# Fitting a minibinder to a mixed surface on HobA

This site on HobA, a DNA replication regulator from Helicobacter pylori, poses two chemical problems at once. A helix presents leucine and methionine, which favor a nonpolar cover, while the neighboring loops mix aromatic rings with serines and charged groups. A binder has to bury the greasy parts without leaving polar groups short of hydrogen-bond partners.

Target sequence: MKNFYDWIKEFVRDQGEFIAQQSGWLELERSSYAKLIAQTISHVLNGGSLLVSADSSRHWFLNYILSNLNPKDLKERPLLSVIDFNASSFYPKNDANLSLATIEMTYQNPMFWHVGKIENEGLKTILLSKIPSFLWLFEELKEDCLLLKEHDSLLDYKLLQLFKLFENALFSVLYNKVTL

Starting minibinder, 94 residues: SKKLKKKLLKFAKKLKKAKKEAIKAGKFGEVVKKLVESGEDDVDKQFEEFLKVLKDEDQKEILKEQKEVKDENKNHPEIQEDLLDGVIRGILFA

All structures and outcomes here come from computation, and no affinity has been measured.

At the start, the binder's helix 1 lies against HobA's Leu98, Ala101 and Met105, while helix 5 and the loop before it meet HobA's Ser89, Phe90, Lys93, Leu98 and Thr106. Each mutant is made from, and compared with, the working design, meaning the best so far. Mutations are always in the binder.

## 1. Phe47 to Leu, Glu81 to Asp, Gly86 to Ser

Honestly, this mutant looks like a wash in the prediction. Positions 47 and 81 make no lasting contact with HobA. Ser86 gains a hydrogen bond to target Ser89, but binder Asp82 loses its hold on target Ser89 and Lys93, so gains and losses may cancel. The starting design stays.

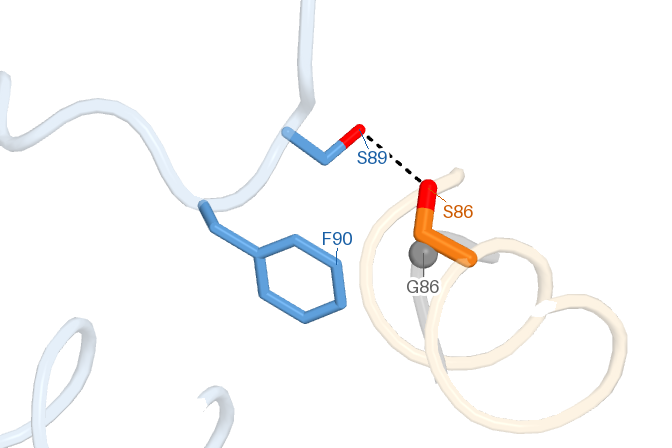
Gly86 to Ser beside target Ser89 and Phe90, with the old side chain gray, the new one orange and target residues blue. Only one of the repeated predictions is pictured each time, with dashes for its possible hydrogen bonds; the text follows the consensus of the predictions, so the two can differ.

## 2. Leu9 to Trp, Glu78 to His, Val87 to Glu

This variant is predicted to leave the binder far less able to bind HobA. It has no reliable placement, so new contacts cannot be read. Val87 normally rests against target Phe90, where burying a carboxylate would plausibly be costly, though the other mutations may contribute.

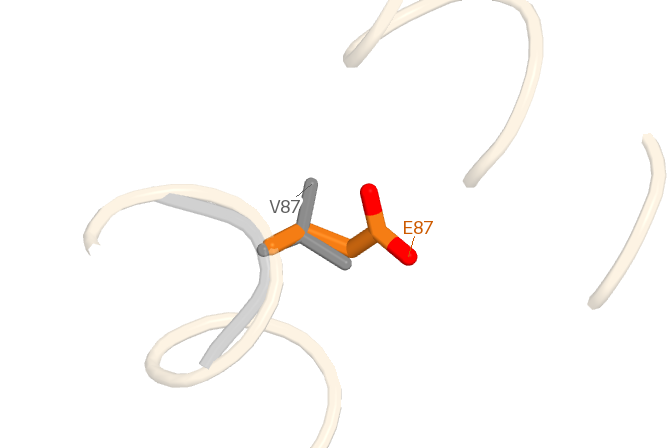
Val87 to Glu, with the old binder laid onto the new pose and no target residue near enough to draw.

## 3. Glu78 to Met

In this binder, Glu78 to Met does not appreciably alter predicted binding. Glu78 only grazes target Asn94, whereas Met78 hydrogen-bonds to it through the binder's backbone, which requires no particular side chain. Other contacts come and go, and the mutation is not kept.

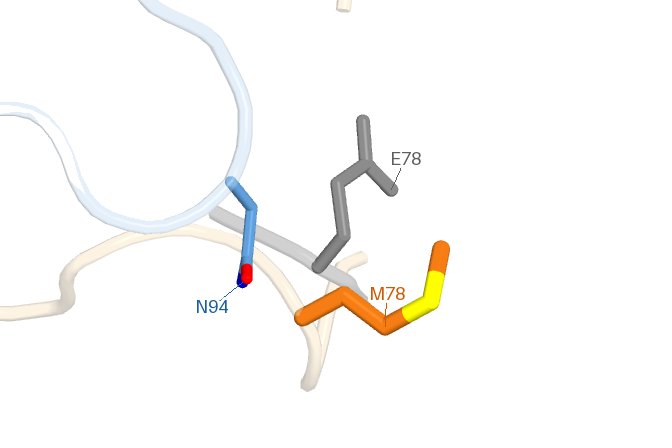
Glu78 to Met beside target Asn94.

## 4. Asp82 to Leu, Gly90 to Trp, Ala94 to Tyr

Seemingly, this mutant's computed affinity is far lower than the working design's, and no convincing complex forms. Leucine cannot keep Asp82's salt bridge to target Lys93, and two large rings replace tiny residues at the edge of the interface. Lost charge pairing or crowding could be responsible.

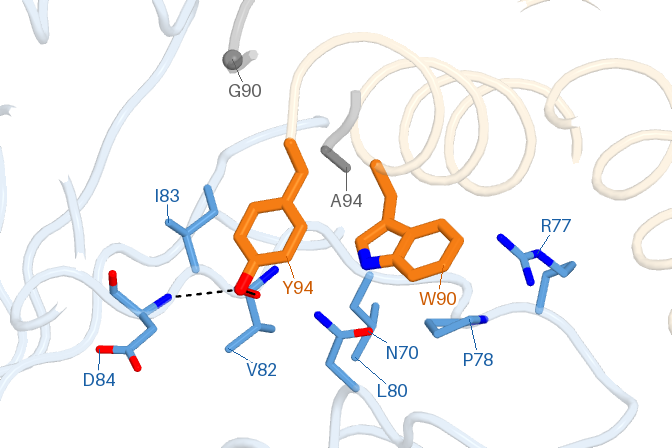
Ala94 to Tyr and Gly90 to Trp, with target Asn70, Arg77, Pro78, Leu80, Val82, Ile83 and Asp84.

## 5. Val36 to Ala, Gly86 to Glu

Binding-wise, this variant is predicted to be improved, and it becomes the working design. Gly86 hardly reaches HobA, but Glu86 hydrogen-bonds to target Ser88, Ser89 and the Ser89 backbone, and lies against target Phe90. Binder Gln80 also bonds to Ser89, while Asp82 loses its contacts there and its salt bridge.

A carboxylate suits a loop offering hydroxyl and amide donors. Since position 36 makes no steady contact, Glu86 is the likelier cause, although the pair is tested together.

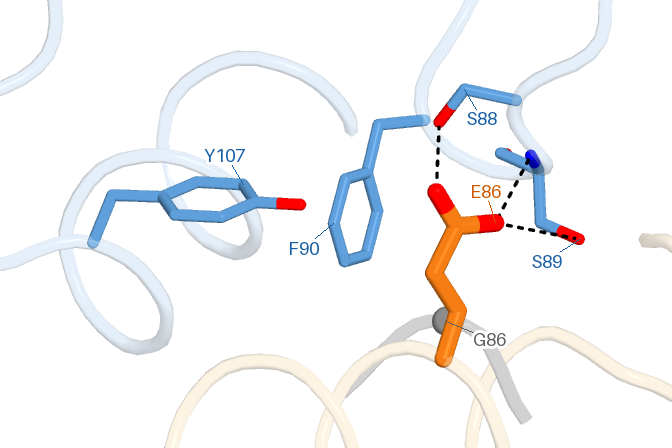
Gly86 to Glu among target Ser88, Ser89, Phe90 and Tyr107.

## 6. Glu78 to Gln, Leu83 to Gly, Gly90 to Leu

Under these mutations, predicted binding is far worse, with no dependable pose. Leu83 covers target Ser89, Phe90 and Thr102 in the working design. Glycine removes that cover and may loosen helix 5, while Leu90 adds bulk near target Thr106 and Tyr107. Their effects cannot be separated.

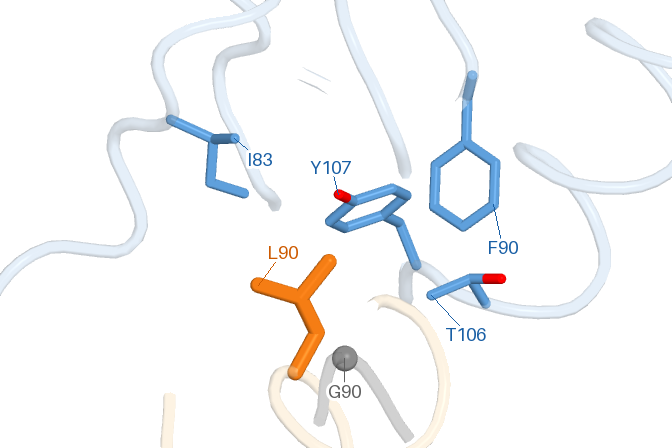
Gly90 to Leu with target Ile83, Phe90, Thr106 and Tyr107.

## 7. Leu9 to Lys, Phe47 to Leu

As modelled, this mutant looks like a wash, and it is set aside. Lys9 leans on target Met105 as leucine does, presumably through its methylene chain. Position 47 again stays clear of HobA.

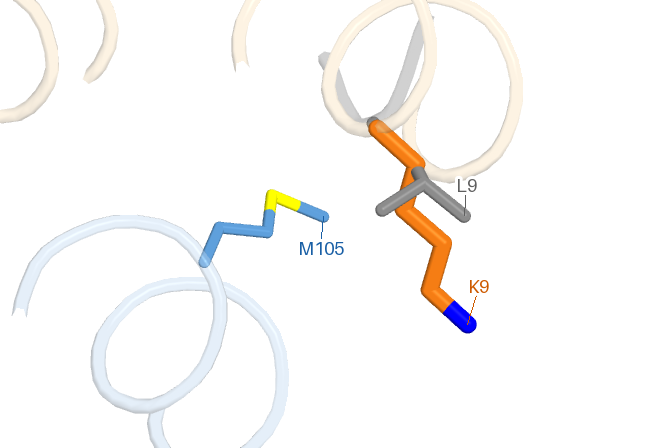
Leu9 to Lys beside target Met105.

## 8. Glu86 to Gly, Ile91 to Leu

This pair is expected to leave the binder far less able to bind, and its position on HobA becomes uncertain. Glycine gives up Glu86's bonds to the target serines. Yet the starting design docks with Gly86, so reshaping Ile91, which sits on target Thr106, may matter too.

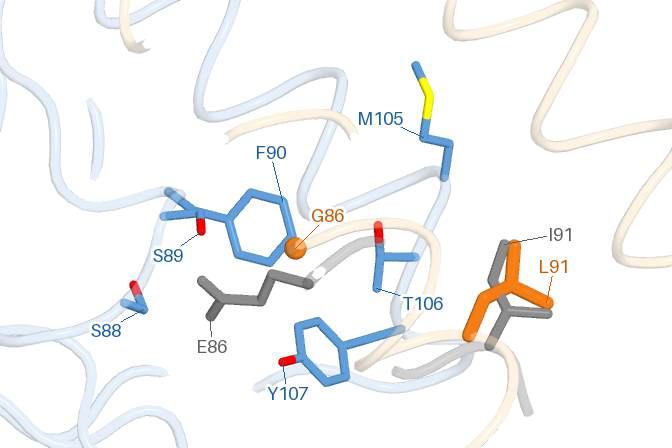
Glu86 to Gly and Ile91 to Leu, with target Ser88, Ser89, Phe90, Met105, Thr106 and Tyr107.

## 9. Leu9 to Lys

On its own, Leu9 to Lys does not noticeably alter computed binding, and the working design stays. Contact with target Met105 survives, suggesting that this position does not need a fully hydrophobic side chain.

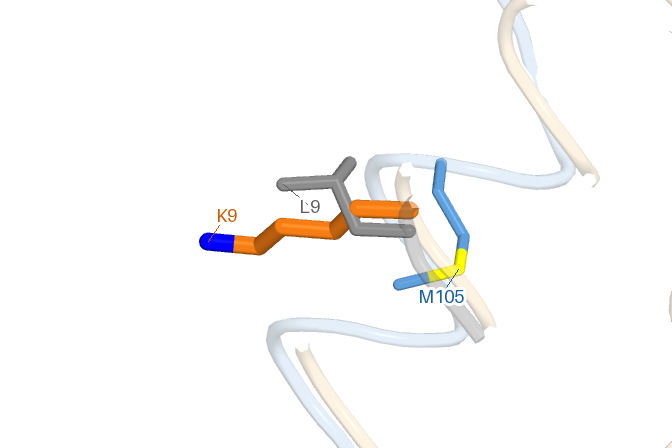
Leu9 to Lys next to target Met105.

## 10. Ser1 to Arg

This mutant's predicted affinity seems about the same as the working design's. Arg1 trades serine's hydrogen bond to target Asp95 for a salt bridge, and binder Lys5 gains a bond to target Asn97. An ion pair at a chain end, probably mobile and wet, may be worth little. Ser1 stays.

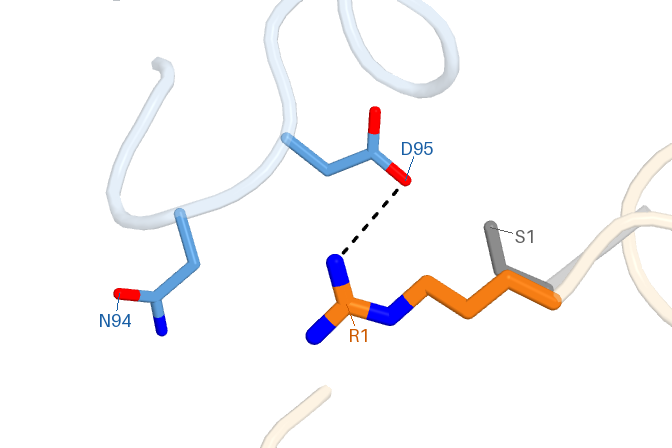
Ser1 to Arg near target Asn94 and Asp95.

## 11. Ile79 to Leu, Glu86 to Gln, Ile91 to Val

Binding-wise, this variant is predicted to be severely impaired, and no trustworthy pose emerges. Each mutation looks conservative, but each alters a contact: Ile79 with target Leu98, Glu86 with the serine loop, and Ile91 with target Thr106. None can be blamed alone.

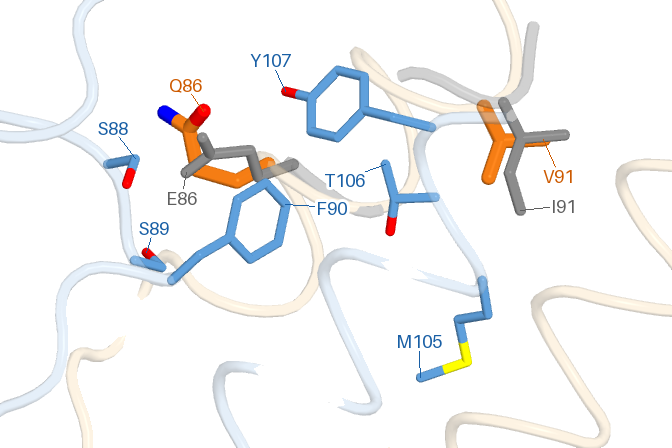
Glu86 to Gln and Ile91 to Val, with target Ser88, Ser89, Phe90, Met105, Thr106 and Tyr107.

## 12. Leu9 to Lys, Lys55 to Pro, Asn73 to Lys

Under these mutations, modelled binding is slightly better, and all three join the working design. Lys9 still meets target Met105, and positions 55 and 73 lie off the interface, so the contacts do not explain the gain. Proline might stiffen its loop and Lys73 might favor helix 4, but that is conjecture.

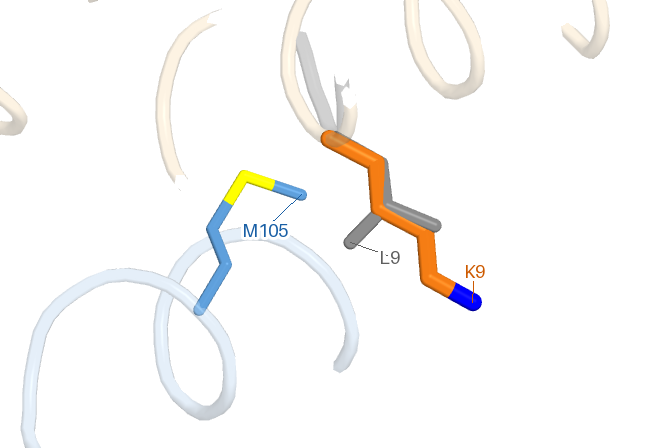
Leu9 to Lys alongside target Met105.

## 13. Glu81 to Asp

Honestly, this mutant looks like an improvement in the prediction, and it is carried forward. Neither residue makes a lasting contact with HobA, so the interface offers no explanation. The shorter side chain may help settle the loop before helix 5. Any such benefit could depend on context, since mutant 1 includes this mutation with no net gain.

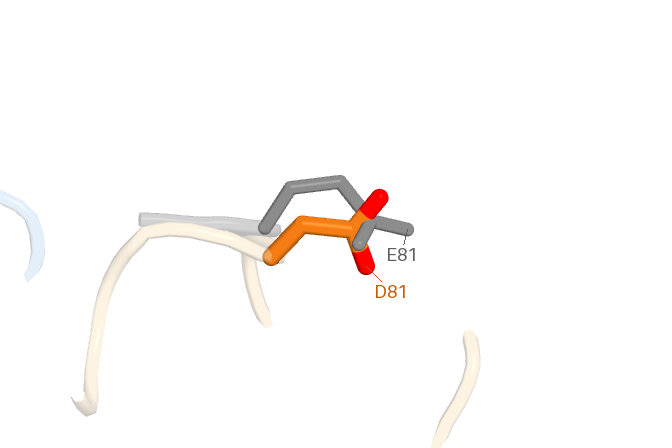
Glu81 to Asp, with no target residue close enough to show.

## 14. Leu8 to Phe

Leu8 to Phe is predicted to leave the binder less able to bind. The ring keeps leucine's contact with target Met105 and also reaches target Thr102, but binder Glu86 loses its hydrogen bond to target Ser88. The extra bulk may nudge the binder out of its preferred seating.

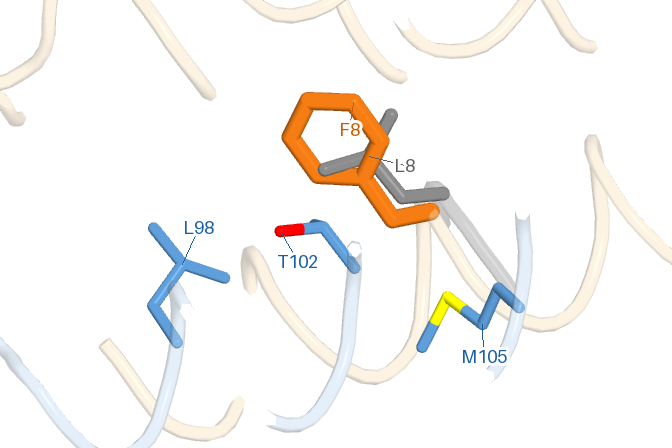
Leu8 to Phe with target Leu98, Thr102 and Met105.

## 15. Leu8 to Tyr, Lys9 to Leu, Gln80 to Ser

In this binder, the combination reduces predicted binding. Tyr8 reaches target Thr102 as phenylalanine does, and Glu86 again loses its bond to target Ser88, consistent with the same crowding. Leu9 sits more firmly on target Met105, but the short Ser80 lacks glutamine's bond to target Ser89, which may add to the loss.

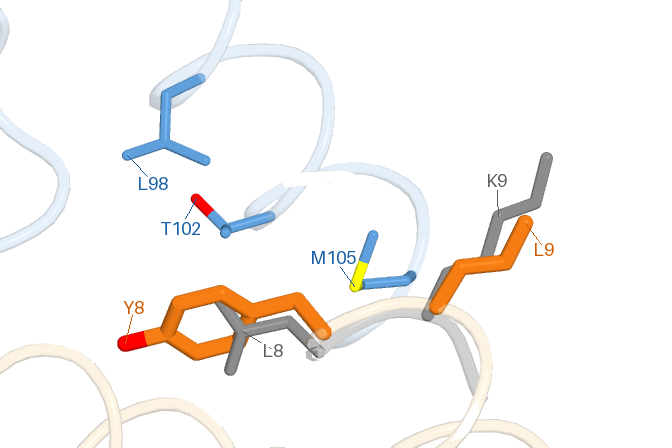
Leu8 to Tyr and Lys9 to Leu, with target Leu98, Thr102 and Met105.

## 16. Asp41 to Leu, Glu86 to Gln

This mutant's computed affinity is far lower than the working design's. Gln86 keeps the hydrogen bonds to target Ser89 but lacks the one to Ser88, and a neutral amide is a weaker acceptor than a carboxylate. Leu41 only brushes target Leu74, while binder Lys19 comes close to the like-charged target Arg77. Losing the carboxylate at 86 is a plausible cause, though it is not isolated.

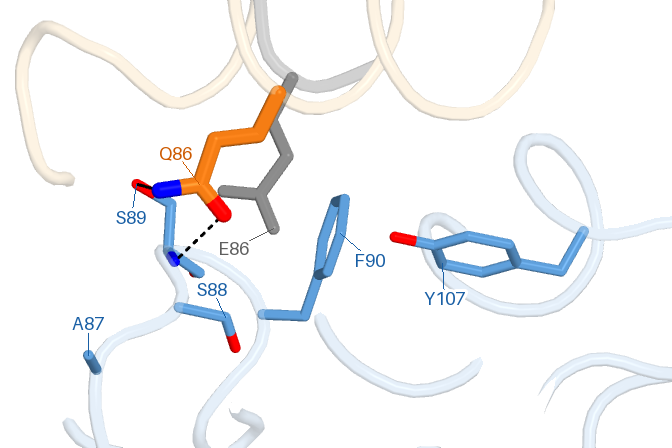
Glu86 to Gln with target Ala87, Ser88, Ser89, Phe90 and Tyr107.

## What HobA wants from a binder

The best design is mutant 13, which carries Leu9 to Lys, Val36 to Ala, Lys55 to Pro, Asn73 to Lys, Glu81 to Asp and Gly86 to Glu. It is predicted to bind far better than the start, with moderate confidence in the modelled interface.

Final sequence: SKKLKKKLKKFAKKLKKAKKEAIKAGKFGEVVKKLAESGEDDVDKQFEEFLKVLPDEDQKEILKEQKEVKDEKKNHPEIQDDLLDEVIRGILFA

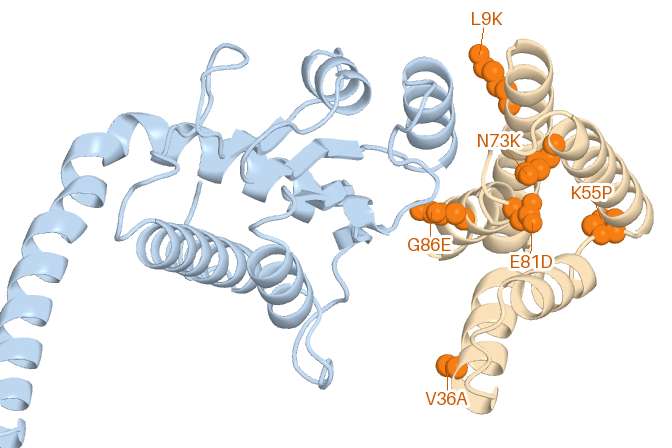
The final complex, with HobA pale blue, the binder pale orange and side chains that differ from the start as orange spheres.

The predictions favor aliphatic cover for HobA's nonpolar patches. Binder Leu8 and Ala12 meet target Met105, whose backbone bonds to Lys16. Binder Lys5 and Ile79 cover target Leu98, Leu83 and Val87 cover target Phe90, and Ile91 rests on target Thr106.

At the target's Ser88 and Ser89, they favor hydrogen-bonding partners, especially a glutamate at binder position 86, supported by Gln80 and Asp82. Aspartate is preferred at 81 in this background, while positions 1, 9 and 78 tolerate some change.

They argue against aromatic rings at binder position 8. With less certainty, because these mutations come only in combination, they also discourage removing the carboxylate at 86, stripping Leu83, charging position 87, enlarging Gly90 or reshaping Ile91.